Biochemist: What is the target, and where is its site?

Structural biologist: It is an ArsR family transcriptional regulator from a candidate division WOR-3 bacterium, possibly just one domain. The site spans helices near both ends of the chain. Every structure and outcome here is inferred by computer prediction, not measured.

Biochemist: The target sequence is: MHIKIMPRMGDIFSALANPVRLKIITLLSRNERCVCEIAVAIKRERSVTSRYLASLAQVGLLKSRRKGKMVLYRLKDKRVLKLLSIGQDMIKNPVKRQREER

The starting binder, with three helices, is: SKKEILKSVLKHYGKFEKDFKKPFKKGGKPSEEEIEKLFDEFVEDLKKAKSEEEKIARIFLFFGKLAMLLESQ

Folding the sequences together gives this model.
Amino acid sequence: MHIKIMPRMGDIFSALANPVRLKIITLLSRNERCVCEIAVAIKRERSVTSRYLASLAQVGLLKSRRKGKMVLYRLKDKRVLKLLSIGQDMIKNPVKRQREER
Amino acid sequence: SKKEILKSVLKHYGKFEKDFKKPFKKGGKPSEEEIEKLFDEFVEDLKKAKSEEEKIARIFLFFGKLAMLLESQ
Repeated sequence: MHIKIMPRMGDIFSALANPVRLKIITLLSRNERCVCEIAVAIKRERSVTSRYLASLAQVGLLKSRRKGKMVLYRLKDKRVLKLLSIGQDMIKNPVKRQREER
Repeated sequence: SKKEILKSVLKHYGKFEKDFKKPFKKGGKPSEEEIEKLFDEFVEDLKKAKSEEEKIARIFLFFGKLAMLLESQ
């Protein structure tokens, strides 16, 4: 049975297999942000930035809401940050931190 | 070692699998050798990445390919 009510992990991984999208996730780790803030931070046009955000929302990683004239995005599920930390660990310690294997 | 790292990756991947319907288990899953081949390809691709975000993106590409491999019928 394929997932129908929960995002597939493969879809989430595929969406995150892009360095710009990862930077967006990191930017949103603590605070929601408007599209313009994100566009400046990733150094992209707003239209390109909006497409990145929409794709992340479609896969279920982000939520949006309007506040006046702005659209604000936030992480929908912060478990994605745990995935990022695993990736960071693999880069720094290809051998794995076996000393913590309890 | 590479084997220990792979075990850690698979363990963390398994923790997220509960959010998906797991494949039926009876020995139709890929062998350790198939997974290690995929990991070796990932390691080579990682050498081409220049930024931290690019390296992490390669890791998620590996996870995506692994998910496909485990989900294959």

What comes of editing the binder from F to L at position 20, E to Y at 53, I to L at 56 and M to K at 68?

Structural biologist: This variant is a better predicted binder and becomes the current lead. In helix 3, E53 met only target P19, whereas tyrosine also reaches L22, K23 and T26, which may help. L56 adds target G87, L20 keeps target M9, and position 68 stays clear. Binder D19 loses its salt bridge to target R79. No edit is isolated.

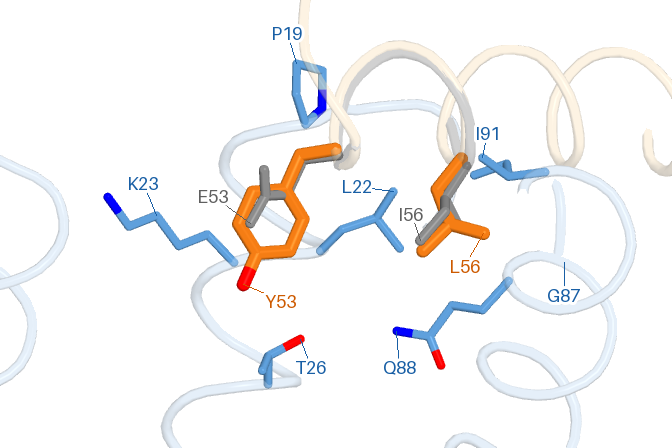
Positions 56 (I to L) and 53 (E to Y), old side chains gray and new orange, with target P19, L22 and I91 in blue. Here and below, any dashes link polar atoms that lie close in one sampled model; only those that persist from model to model count as bonds in the text.

Biochemist: Next, F to M at position 16, L to D at 20, K to R at 55 and L to I at 61?

Structural biologist: It comes out behind in the prediction. The binder moves, and helix 1 positions 16 and 20 release target L83, I86 and M9, a plausible hydrophobic cost. Positions 55 and 61 keep their partners.

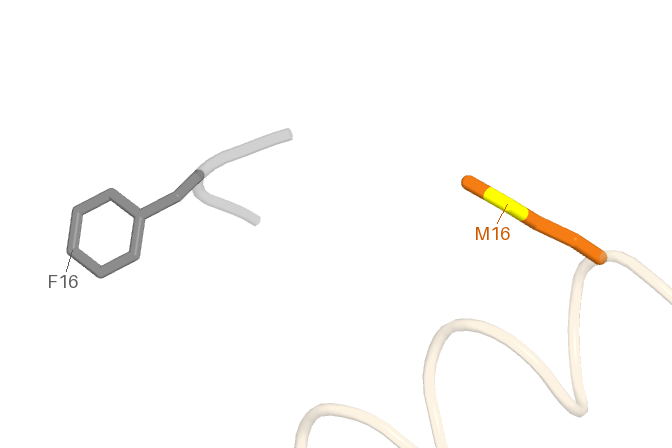
F to M at position 16, with the old binder overlaid on the new pose.

Biochemist: And F to V at position 16, L to Q at 20 and F to S at 42?

Structural biologist: The calculation disfavors it. In an altered pose, the smaller V16 trades target L83 and I86 for M9, while polar Q20 and S42 hold no lasting contact.

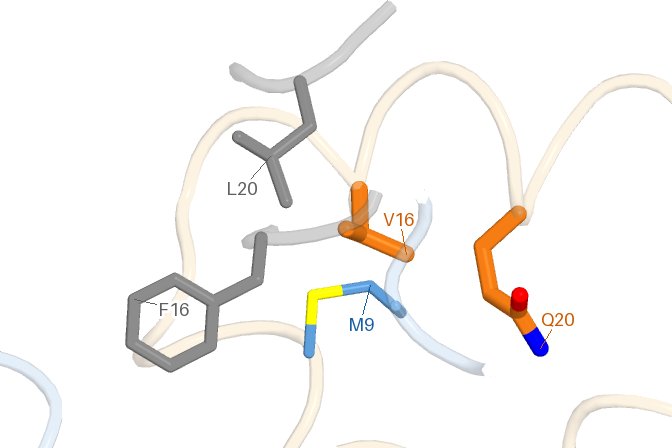
F to V at position 16 and L to Q at 20 near target M9, with the old binder overlaid.

Biochemist: What about Y to F at position 53, K to L at 55, F to Q at 60 and F to Y at 63?

Structural biologist: It is strongly disfavored by the calculation, with no reliable placement. Binder F60 had nestled among target F13, L16, A17, L22, L83 and L84. Polar glutamine probably suits that greasy pocket badly, though the other edits may contribute.

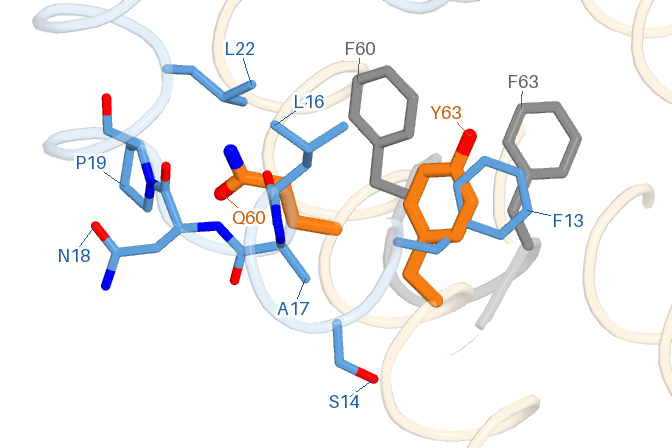
F to Q at position 60 and F to Y at 63, overlaid on the earlier pose near target F13, L16 and L22.

Biochemist: Suppose we change F to Y at positions 16 and 60, and L to Y at 56 and 61?

Structural biologist: That is a far poorer predicted binder, and its position is uncertain. All four residues lay against largely nonpolar target surface, which may not accommodate extra bulk and hydroxyl groups.

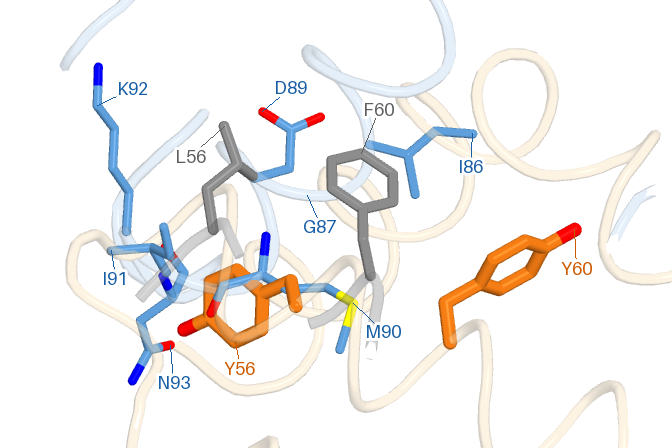
F to Y at position 60 and L to Y at 56, overlaid on the earlier pose near target G87, M90 and I91.

Biochemist: L to D at position 20 alone?

Structural biologist: It comes out level in the prediction, so the current lead stays. Contact with target M9 goes, but the binder resettles and its H12 hydrogen-bonds to target D89, perhaps compensating.

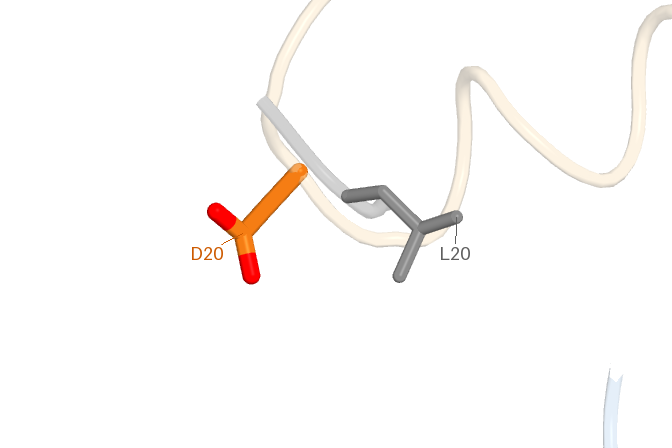
L to D at position 20, with the old binder overlaid on the new pose.

Biochemist: How about E to R at position 17, Y to E at 53 and L to I at 56?

Structural biologist: This is a poorer predicted binder. R17 only grazes target M9, and although I56 adds target L84, E53 gives up target L22, K23 and T26. Losing the ring's coverage is a likely cause.

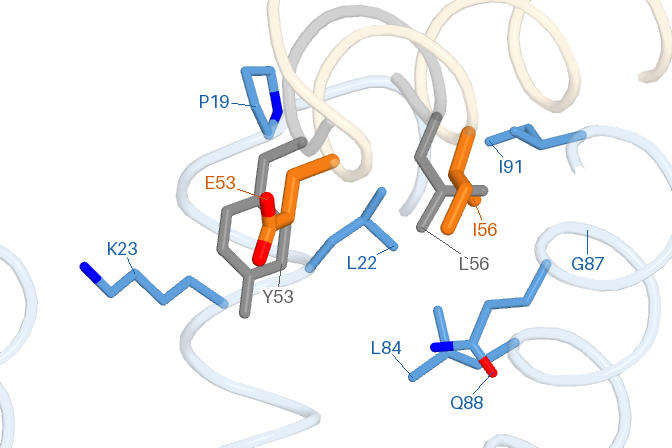
L to I at position 56 and Y to E at 53, near target P19, L22 and I91.

Biochemist: And Y to E at position 53 and L to I at 56, with K to L at 65?

Structural biologist: It falls far behind in the prediction, with no dependable arrangement. Binder K65 had no stable target contact, so contacts don't explain the steeper drop.

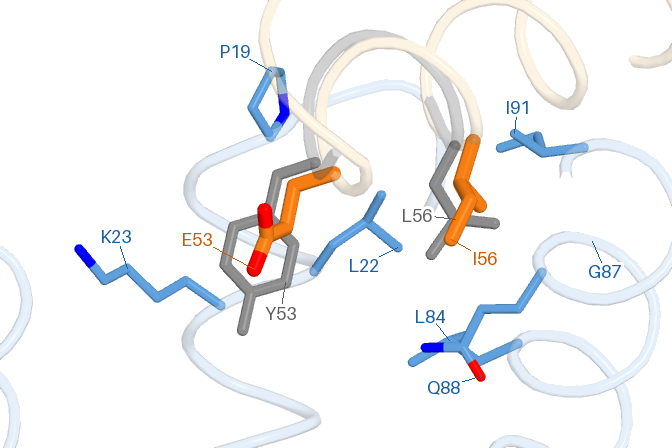
L to I at position 56 and Y to E at 53, beside target L22, K23 and Q88.

Biochemist: What does L to F at position 20 do?

Structural biologist: The calculation has no real preference. Either hydrophobic side chain rests on target M9, suggesting that the first variant's gain came from its other edits.

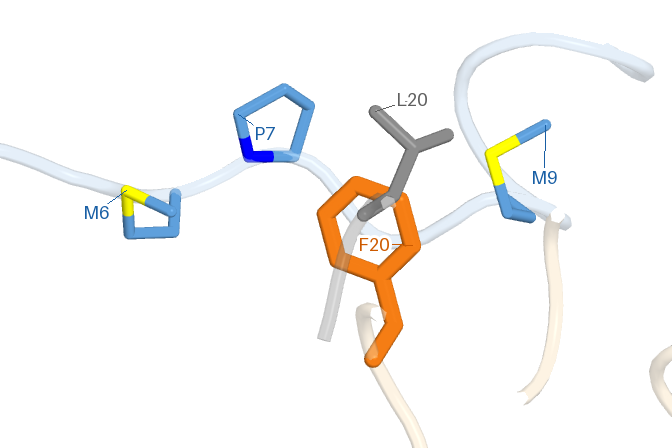
L to F at position 20 near target M6, P7 and M9, with the old binder overlaid.

Biochemist: And F to R at position 16?

Structural biologist: It is disfavored by the calculation. The ring covered target L83 and I86, while charged arginine finds no steady partner. The binder shifts, and its H12 and L20 lose contacts too, so F16 appears to seat helix 1.

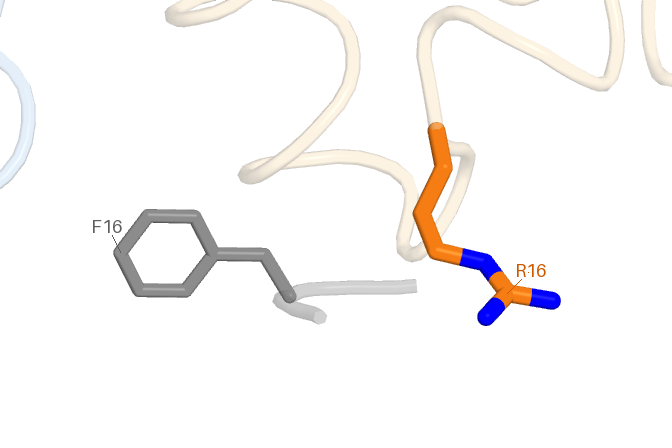
F to R at position 16, with the old binder overlaid on the new pose.

Biochemist: Now E to D at position 17, E to K at 52, E to I at 54 and A to P at 67?

Structural biologist: The prediction puts it far behind and cannot place it confidently. Binder E17 and E54 had touched target M9 and P19. Proline may disrupt helix 3 beside target G10 and F13, but it is not tested alone.

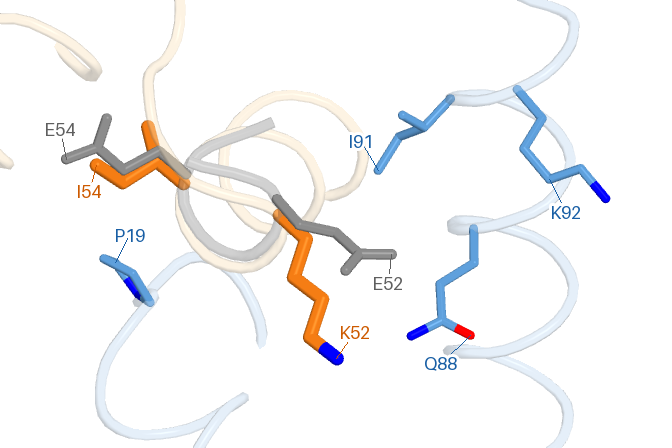
E to I at position 54 and E to K at 52, near target P19 and I91.

Biochemist: A to E at position 57, A to V at 67 and E to R at 71?

Structural biologist: This is a much poorer predicted binder, without a trustworthy pose. Binder A57 fitted against target A17, N18 and P19, perhaps too snugly for glutamate. Arginine at 71 also replaces a salt bridge to target R8 with possible repulsion.

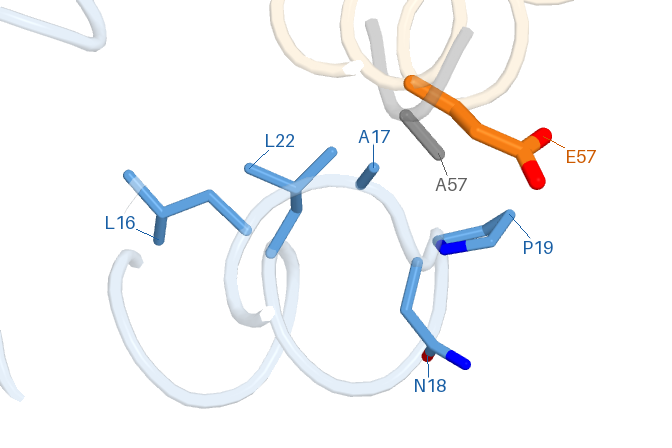
A to E at position 57, near target A17, N18 and P19.

Biochemist: What of L to H at position 56, L to Y at 61 and E to F at 71?

Structural biologist: The calculation strongly disfavors it, leaving its placement unclear. Histidine brings polarity between target L22 and I91, tyrosine adds bulk by target A17, and phenylalanine cannot form that salt bridge. Any could matter.

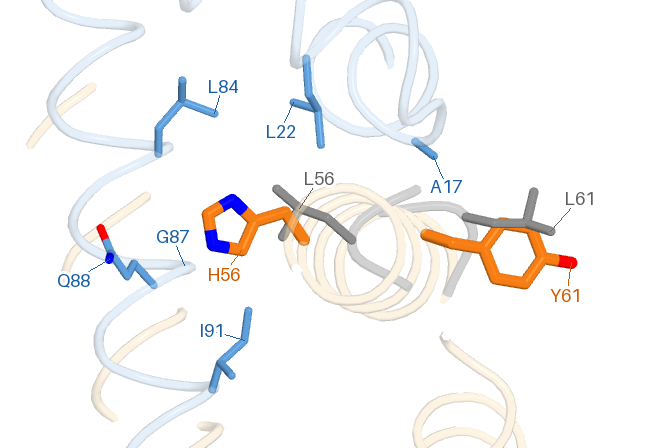
L to H at position 56 and L to Y at 61, near target A17, L22 and I91.

Biochemist: Then F to W at positions 16 and 63, with E to Q at 52?

Structural biologist: It roughly ties in the prediction and is not kept. The binder repositions, W16 leaves target L83 and I86, and W63 retains target F13 but not M90. New contacts, from binder V9 to target I86 and binder L56 to target L84, may offset this.

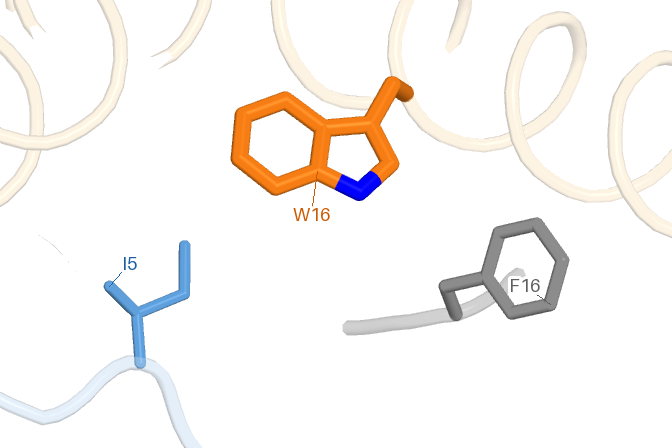
F to W at position 16 near target I5, with the old binder overlaid.

Biochemist: E to R at position 17 by itself?

Structural biologist: Predicted binding is essentially unchanged. Both side chains lean on target M9, so charge seems unimportant here. That points to positions 53 and 56 for the earlier three-edit loss.

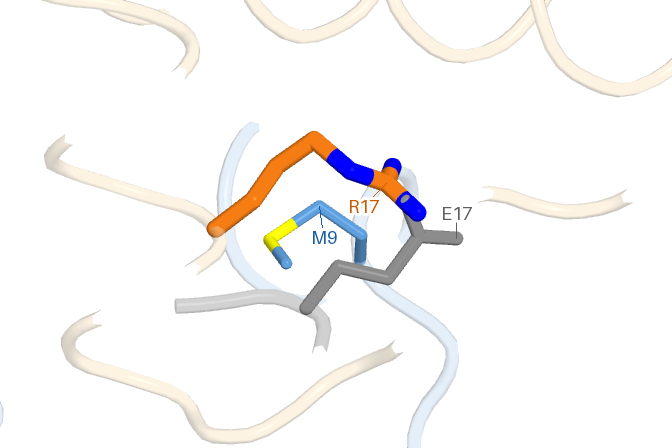
E to R at position 17, beside target M9.

Biochemist: And I to A at position 59?

Structural biologist: It is favored by the calculation and becomes the current lead. Isoleucine touched target G87, M90 and I91, and alanine keeps only I91. However, binder F39 now reaches target M90 and P94, and binder H12 hydrogen-bonds to target D89. The smaller residue probably lets its neighbors approach.

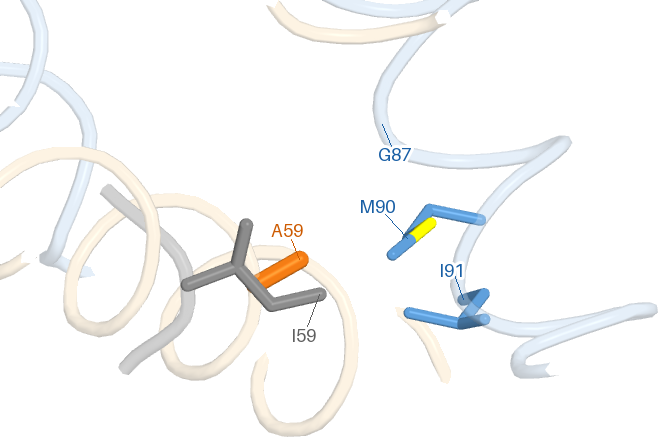
I to A at position 59, near target G87, M90 and I91.

Biochemist: What about Y to F at position 13, D to H at 19, L to R at 56 and A to M at 57?

Structural biologist: It comes out far behind in the prediction. R56 hydrogen-bonds to target Q88 but abandons L22, L84 and G87, and binder Y53 loses target T26. M57 keeps alanine's partners yet may crowd them. A backbone hydrogen bond from binder H19 to target R79 does not rescue the variant.

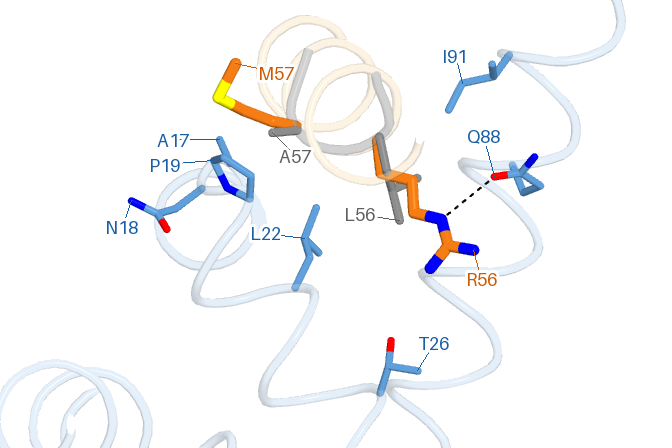
A to M at position 57 and L to R at 56, near target P19, L22 and Q88.

Biochemist: And K to G at position 15, D to I at 19 and L to K at 61?

Structural biologist: The calculation favors this variant, making it the current lead. Binder D19 only skimmed target R79, K82, L83 and I86. Isoleucine settles against them, with a backbone hydrogen bond to R79. G15 loosens contact with target I86, K61 stays marginal, and binder Y13 leaves target F13. The hydrophobic fit at 19 plausibly helps, but is not isolated.

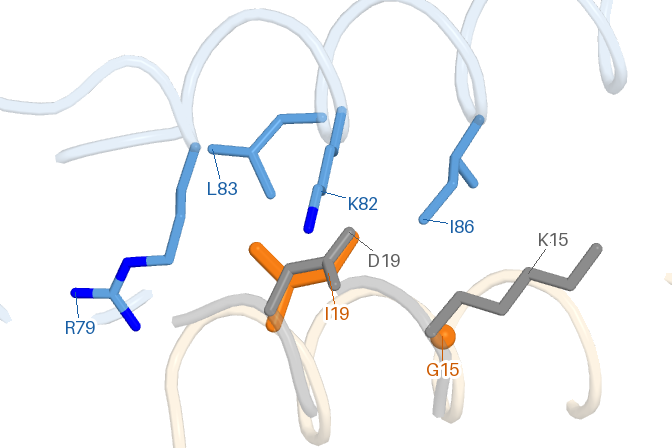
D to I at position 19 and K to G at 15, near target R79, K82, L83 and I86.

Biochemist: Which design is best overall?

Structural biologist: That last one, a far better predicted binder than the start. It carries L20, Y53, L56, K68, A59, G15, I19 and K61: SKKEILKSVLKHYGGFEKILKKPFKKGGKPSEEEIEKLFDEFVEDLKKAKSEYEKLARAFKFFGKLAKLLESQ

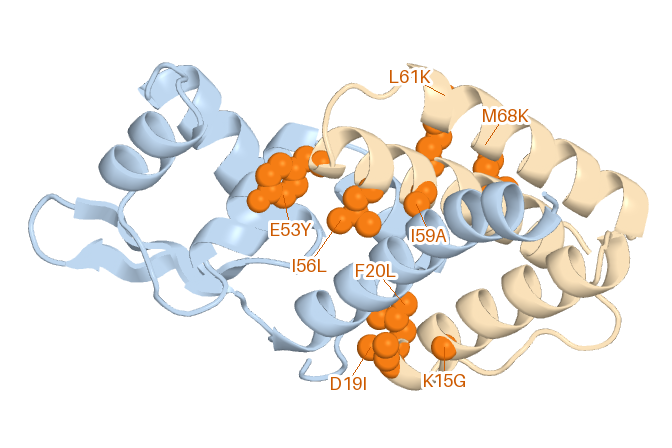
The final complex, target pale blue and binder pale orange, with changed side chains as orange spheres.

Biochemist: So what does this target want?

Structural biologist: The predictions favor a hydrophobic face on binder helix 3: F60 in the pocket around target F13 and L83, L56 between target L22 and I91, Y53 across target P19 to T26, and small alanines at 57 and 59. On helix 1, they favor F16 and I19 against target L83 and I86. Binder positions 17 and 20 are tolerant.

Arginine at 16 is disfavored by itself. With less certainty, since the edits came in groups, the predictions also argue against polar residues at 56 and 60, bulk at 57, proline in helix 3 and removing the acid at 71.